# A minibinder against a mycobacterial STAS domain

Our target was a STAS domain-containing protein from Mycobacteriaceae, and we began with a helical minibinder of 77 residues.

Target sequence: MSQNRPDEGDGDDVETSDPPEGWYVEHYSVGHLVVVAVNGEVDALTAPRLTTAIREARAAAPEAGLIVDLPRVEFLASAGVTALLATRNQVPPSTPFGVVAGGSARRSMSVLGLDSVIALYRTVDEALTDTADG

Starting binder: PSIEEVRRLLEEAIERAEREGDFDIREARRIIEAARRVNSSPALRRVLRAVSRRDPDEITPAEYLLLLEIIYRMLSQ

The predicted pose of the binder on its target:
Amino acid sequence: MSQNRPDEGDGDDVETSDPPEGWYVEHYSVGHLVVVAVNGEVDALTAPRLTTAIREARAAAPEAGLIVDLPRVEFLASAGVTALLATRNQVPPSTPFGVVAGGSARRSMSVLGLDSVIALYRTVDEALTDTADG
Amino acid sequence: PSIEEVRRLLEEAIERAEREGDFDIREARRIIEAARRVNSSPALRRVLRAVSRRDPDEITPAEYLLLLEIIYRMLSQ
């Protein structure tokens, strides 16, 4: 299994494996896309739940393009990026795969070159429009 | 270098940065290049190639550290 949660979360509490209060992940279909939306940060504690949600979303809609929506992520921790790269490797190149993020999280992913393998969008609507035009 | 050597270099560099706040960009870039040659992840390989082509001054020490942590996780799977 992956390593124990690193000490890098918000507030640095000695938390159980449960996510922070109010944190959740869900998935839903929009046209030809399945969207996995995270409410909260993605770090070593929560990234496994994101990975599980992605697997469930893809199983539920195997023909759909995949969008991971991170509207509340200000800084995407290494565990989150690792989960996205692992997903990129599993999703066929012909299947759309993108991330919706803003602010410094989007900028950091771009500077680190993640946009060379995963499309970056500012909104789910942008992703839907981009992958629908064809 | 072997995957195990690269993982050790990554671990040492990350620990040094966290413990002492000491970060050597030249060392980081050497480790990144070594990782690119030994890793089997196609997505990571493309990311590392993209980073290698960027002006080193465009990437902050914190962003380099984040990248080293990502590589370490990917090579440890």

The site lay mainly on two stretches of the target, Phe75 to Asn89 and Arg107 to Val117, both mixing nonpolar and polar side chains. Every structure and binding change I describe was computed, and none was measured. Mutated residues always belong to the binder, and the residues they touch to the target. Each variant was built from, and compared with, the best design so far, which I call the baseline.

## The face of helix 4

We began with p.Leu66Lys and p.Ile70Tyr. Leu66 had rested against target Phe75, Ser78 and Leu112, and Ile70 against Ser78 and Val81. The model's output was severely impaired binding. It found no reliable bound arrangement, perhaps because a charge and a bulky ring fitted poorly into this largely nonpolar patch.

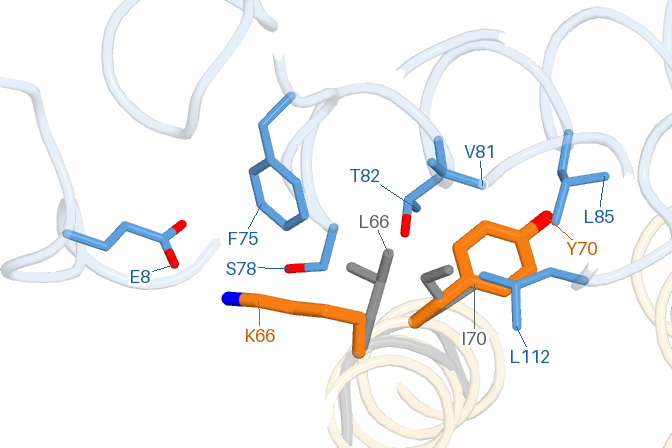
Mutations p.Leu66Lys and p.Ile70Tyr are laid onto the earlier pose, with old side chains gray, new ones orange, and target residues including Phe75, Val81 and Leu112 blue. These views use one predicted model apiece and draw its polar contacts as dashes; the discussion ignores those that don't recur across predictions.

Next, p.Ile70Tyr came with p.Met74Asn, replacing a methionine that touched target Thr82 and Leu85. From what the model said, the pair likely diminished binding greatly. Again the binder could not be placed reliably. That cast suspicion on the shared tyrosine, although it was never tested alone.

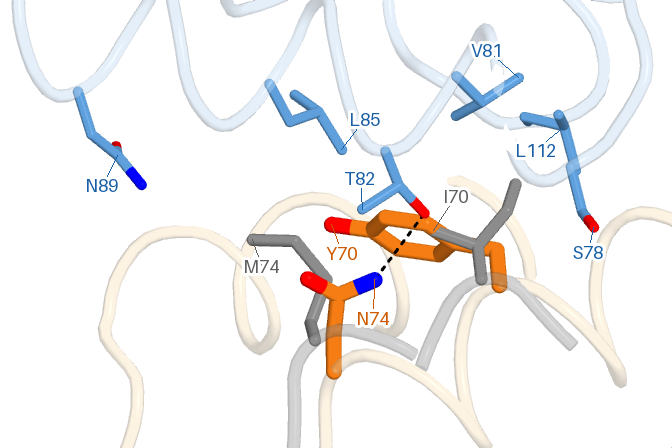
Mutations p.Ile70Tyr and p.Met74Asn appear with target Val81, Thr82 and Leu85.

## Helix 3 and the loops

Then came p.Asp24Ser, in a loop with no lasting target contact, and p.Ala43Val, where alanine touched target Arg88 and made a backbone hydrogen bond to Asn89. My guess, following the prediction, was that the pair strengthened binding. Val43 reached target Leu85, Arg88, Asn89 and Val117, so its extra methyl groups plausibly improved packing, though the two mutations were not separated. Elsewhere, binder Glu58 and Ile59 gained contacts, while Ser41 lost its bond to target Asn89 and Met74 left Thr82. Both mutations entered the baseline.

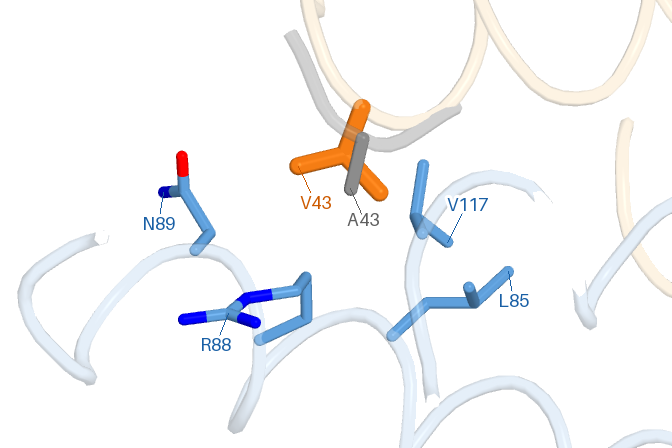
Mutation p.Ala43Val is shown among target Leu85, Arg88, Asn89 and Val117.

In the variant with p.Val47Phe and p.Glu63Arg, the old valine had touched target Leu114 and Val117, while the glutamate, on helix 4, had touched Val111 and formed a salt bridge with Arg107. With these mutations introduced, predicted affinity fell. Arg63 kept Val111 but lost the bridge, probably because like charges repel. Phe47 found new partners, including target Leu85 and Leu112, yet binder Val43, Arg46 and Val51 lost contacts, suggesting crowding.

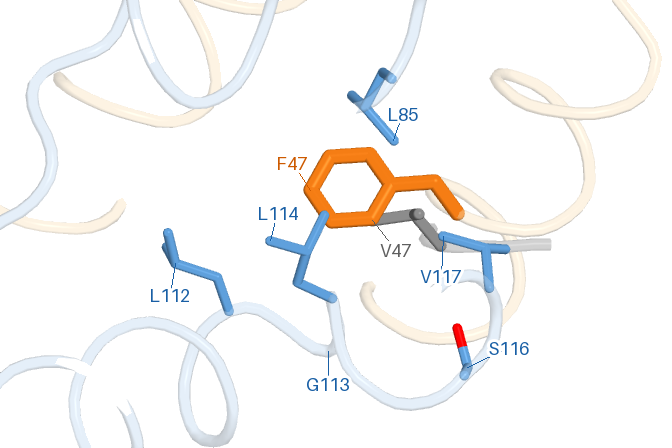
Mutation p.Val47Phe appears with target Leu85, Leu112, Leu114 and Val117.

Mutations p.Glu58Tyr and p.Ile59Tyr altered the loop before helix 4, where Glu58 made a backbone hydrogen bond to target Arg107 and Ile59 leaned on Val111. The computed result for binding was a large loss relative to the baseline. Both tyrosines contacted target Val111 while binder Arg54 lost its hold there, so the rings may have displaced it.

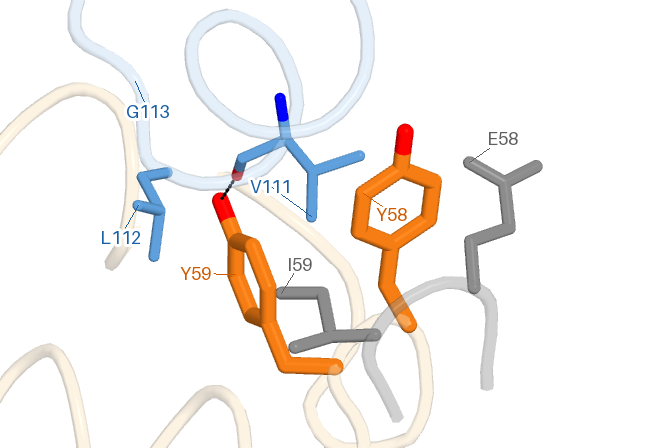
Mutations p.Glu58Tyr and p.Ile59Tyr are drawn with target Val111, Leu112 and Gly113.

## Around target Leu112 and Ser78

With p.Leu67Lys and p.Glu69Ile we returned to helix 4, where Leu67 lay against target Leu112 and Glu69 only grazed Ser78. The model reported greatly impaired binding. There was no trustworthy complex to inspect, but a charged lysine would be an unfavorable partner for leucine, and the isoleucine may also have contributed.

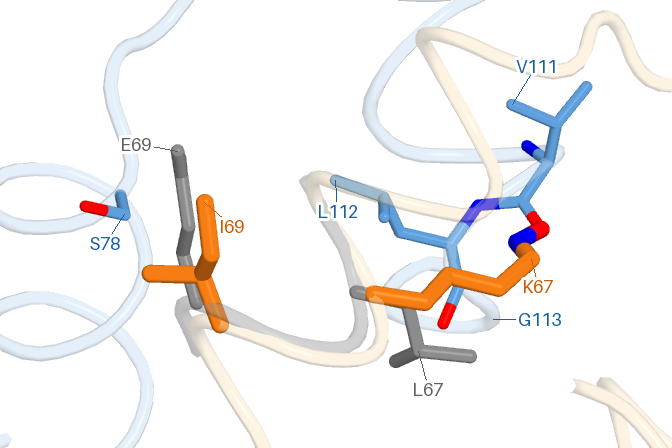
Mutations p.Leu67Lys and p.Glu69Ile appear with target Ser78, Val111 and Leu112.

On helix 3, p.Ala50Trp replaced an alanine that brushed target Gly113 and Ser116, and p.Val51Asn a valine seated on Leu112. According to the model, these likely diminished binding sharply. Trp50 contacted target Val111 through Gly113, but Asn51 hardly reached the surface and binder Arg54 left Val111. The added ring apparently could not make up for those losses.

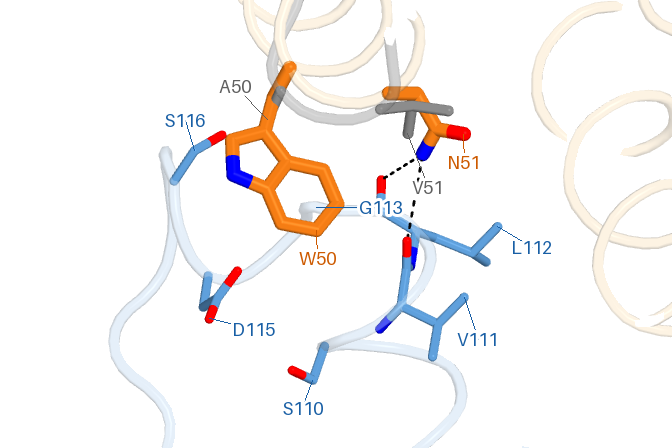
Mutations p.Ala50Trp and p.Val51Asn are shown with target Val111, Leu112, Gly113 and Ser116.

The next pair was p.Arg46Met and p.Leu66Ile. Arg46 had touched target Val117 and hydrogen-bonded to the Ser116 backbone, while Leu66 touched Ser78 and Leu112. My reading of the prediction was that binding weakened. Ile66 kept its partners and added target Phe75, whereas Met46 retained only Val117. Losing arginine's hydrogen-bond donor may have mattered, as may the lost bond between binder Glu58 and target Arg107.

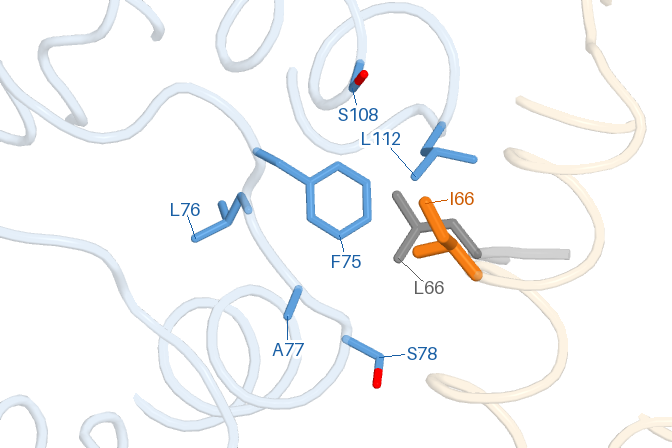
Mutation p.Leu66Ile appears with target Phe75, Ser78 and Leu112.

## From target Val81 to Asn89

Then we had p.Ser41Asp and p.Ile70Thr. Ser41 by now had no stable partner, and Ile70 still touched target Ser78 and Val81. With both introduced, modelled affinity rose. Asp41 restored the hydrogen bond to target Asn89, whose amide suits a carboxylate, and the smaller Thr70 kept Val81. Binder Val47 exchanged target Leu114 for Gly113, and Leu66 gained Ala77. The restored bond was a plausible cause, but neither mutation was isolated. Both joined the baseline.

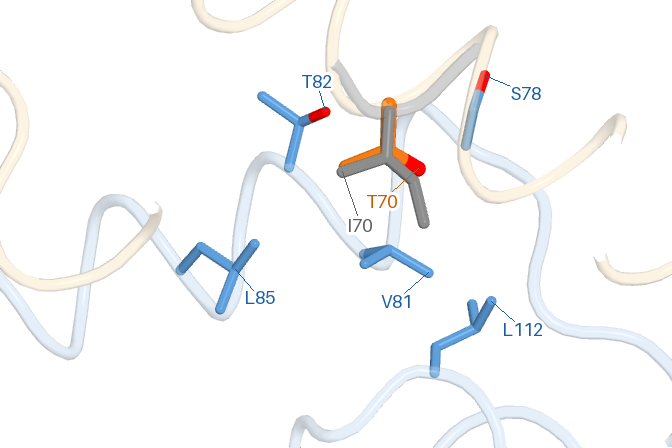
Mutation p.Ile70Thr is drawn with target Ser78, Val81 and Thr82.

## The rim and beyond

Mutations p.Glu33Ala, on helix 2, and p.Ser40Glu, in the following loop, changed residues with no persistent target contact. For binding, the prediction was rough parity with the baseline, which was kept. Neither replacement engaged the target, presumably explaining the tolerance.

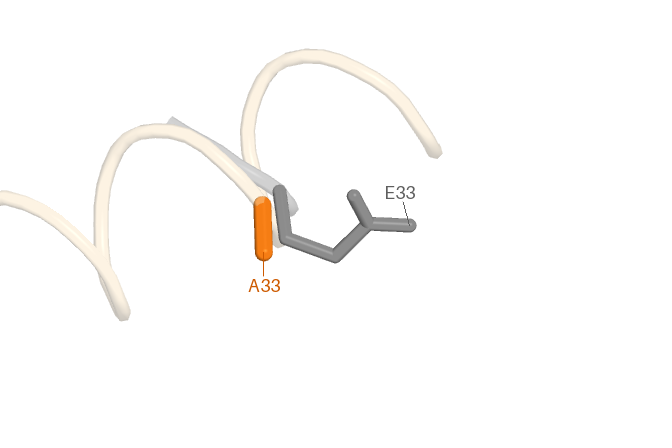
Mutation p.Glu33Ala is shown with no target residue near enough to draw.

For p.Thr60Ser and p.Glu69Gln, the original residues had just skimmed target Arg107 and Ser78, respectively. The model returned essentially unaltered binding, so neither was adopted. Ser60 made no lasting contact and Gln69 still skimmed Ser78. These conservative polar swaps probably had little to disturb.

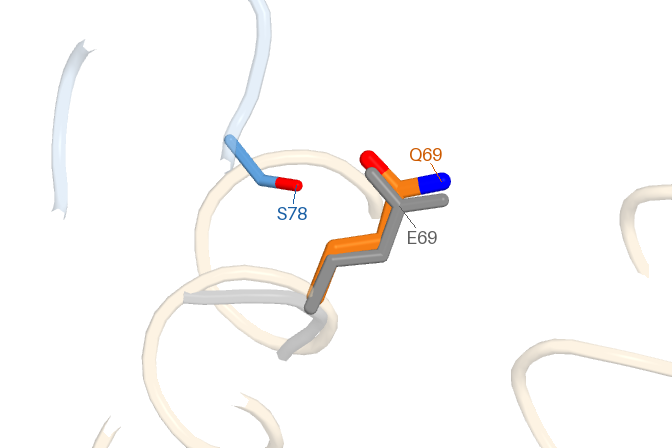
Mutation p.Glu69Gln appears beside target Ser78.

Next were p.Ser52Ile on helix 3 and p.Ala62Gly on helix 4, neither position having a regular target partner. From the model's account, they likely had no appreciable effect, and the baseline stood. The new residues also stayed unengaged. Binder Val47 regained target Leu114 while binder Val43 and Ile59 gave up contacts, shifts that may have cancelled.

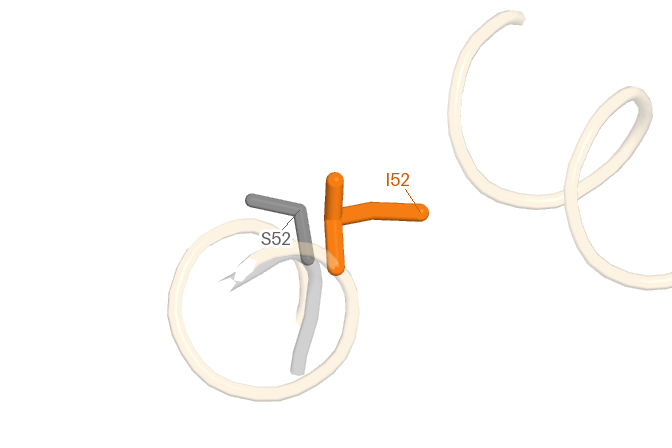
Mutation p.Ser52Ile is pictured without any target residue in drawing range.

## Edges near target Val111, Ser78 and Asn89

Mutation p.Arg54Tyr replaced a loop arginine lying on target Val111, and p.Glu69Leu replaced the glutamate at the fringe of Ser78. With these in place, predicted affinity fell steeply. No dependable arrangement emerged, so contacts could not tell us why.

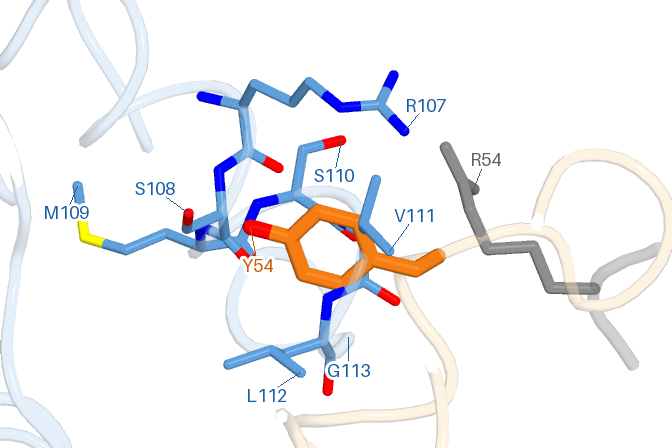
Mutation p.Arg54Tyr is laid onto the earlier pose beside target Arg107 through Gly113.

The following variant carried p.Asp41His and p.Glu69Trp. Asp41 had bonded to target Asn89, and Glu69 lightly touched Ser78. When binding was computed, the result was a large loss against the baseline. His41 touched Asn89 without the hydrogen bond, which may explain part of the drop. Trp69 remained marginal, possibly leaving a large nonpolar ring exposed.

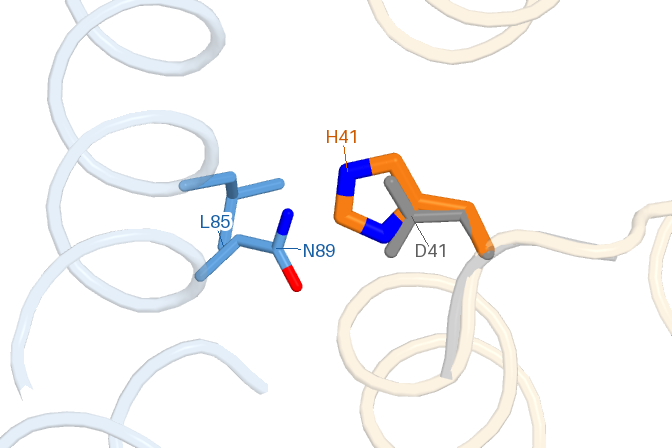
Mutation p.Asp41His appears with target Leu85 and Asn89.

Then p.Arg54Tyr was paired with p.Leu67Phe, at positions touching target Val111 and Leu112, respectively. The model's verdict was impaired binding. Both rings kept those partners, and Tyr54 added a hydrogen bond to the target Ser110 backbone, so the contacts did not explain the decline.

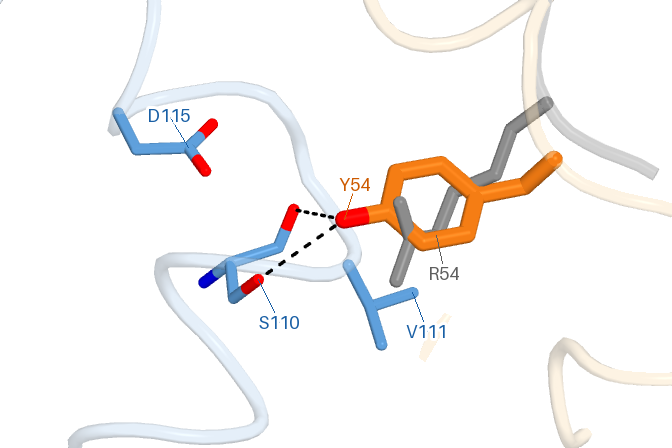
Mutation p.Arg54Tyr is shown with target Ser110, Val111 and Asp115.

Another variant combined p.Ser52Ile, at a position without a firm contact, and p.Glu69Gln, at the margin of target Ser78. By the model's estimate, this likely made no real difference, and the baseline was retained. Neither position changed partners. Binder Val47 gained target Leu114 as Val43 lost Leu85, perhaps an even trade.

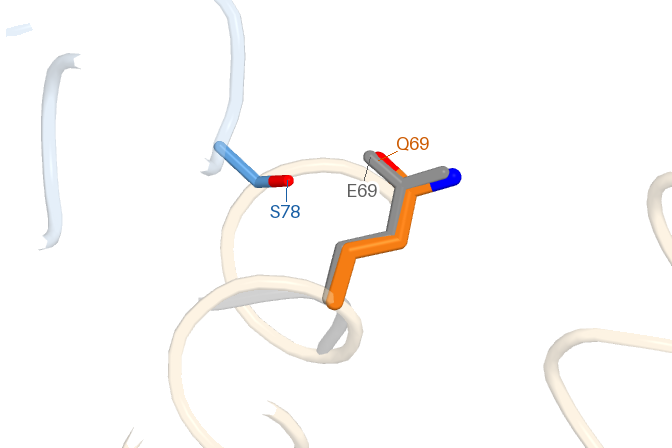
Mutation p.Glu69Gln is drawn next to target Ser78.

## The start of helix 3

Mutations p.Pro42Leu and p.Val47Ile replaced a proline that grazed target Asn89 and a valine resting on Gly113 and Val117. My guess from the model was that binding stayed about the same, and neither was kept. Leu42 had no stable contact, while Ile47 added target Leu85 and Leu114. Binder Val43 lost Leu85 and Ile59 lost Val111, so packing seemed merely redistributed.

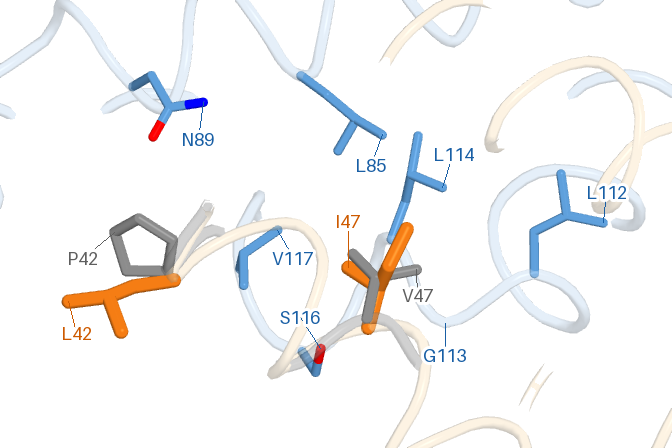
Mutations p.Pro42Leu and p.Val47Ile appear with target Leu85, Asn89, Leu114 and Val117.

## The whole interface

The best design carried p.Asp24Ser, p.Ser41Asp, p.Ala43Val and p.Ile70Thr. It was predicted to bind better than the starting design, with a confidently modelled interface.

Final binder: PSIEEVRRLLEEAIERAEREGDFSIREARRIIEAARRVNSDPVLRRVLRAVSRRDPDEITPAEYLLLLETIYRMLSQ

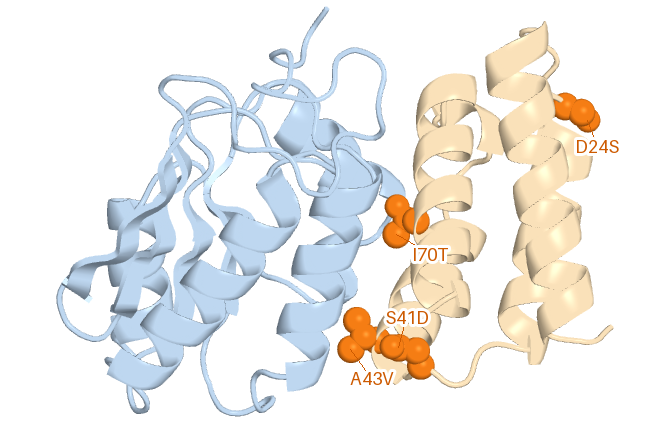
The final complex shows the target in pale blue, the binder in pale orange, and side chains differing from the start as orange spheres.

So what did this target want? The predictions favored a core of modest nonpolar side chains. Binder Val43, Val47, Val51, Ile59, Leu66, Leu67 and Met74 together covered target Leu85, Val111, Leu112 and Val117, with a compact Thr70 against Val81.

Around that core, they favored matched polar partners: binder Asp41 for target Asn89, Arg46 for the Ser116 backbone, and Glu63 for Arg107. The best design also kept binder Arg54 on target Val111, the backbone bond from Glu58 to Arg107, and a hydrogen bond from the never-mutated Arg73 to Ser78.

Because mutations came in pairs, the warnings remain inferences. The predictions disfavored lysine at binder positions 66 and 67, asparagine at 51 and 74, charge reversal at 63, and nonpolar residues at 69, where glutamine was tolerated. Every variant that introduced an aromatic ring was predicted to bind worse, even when the ring made new contacts.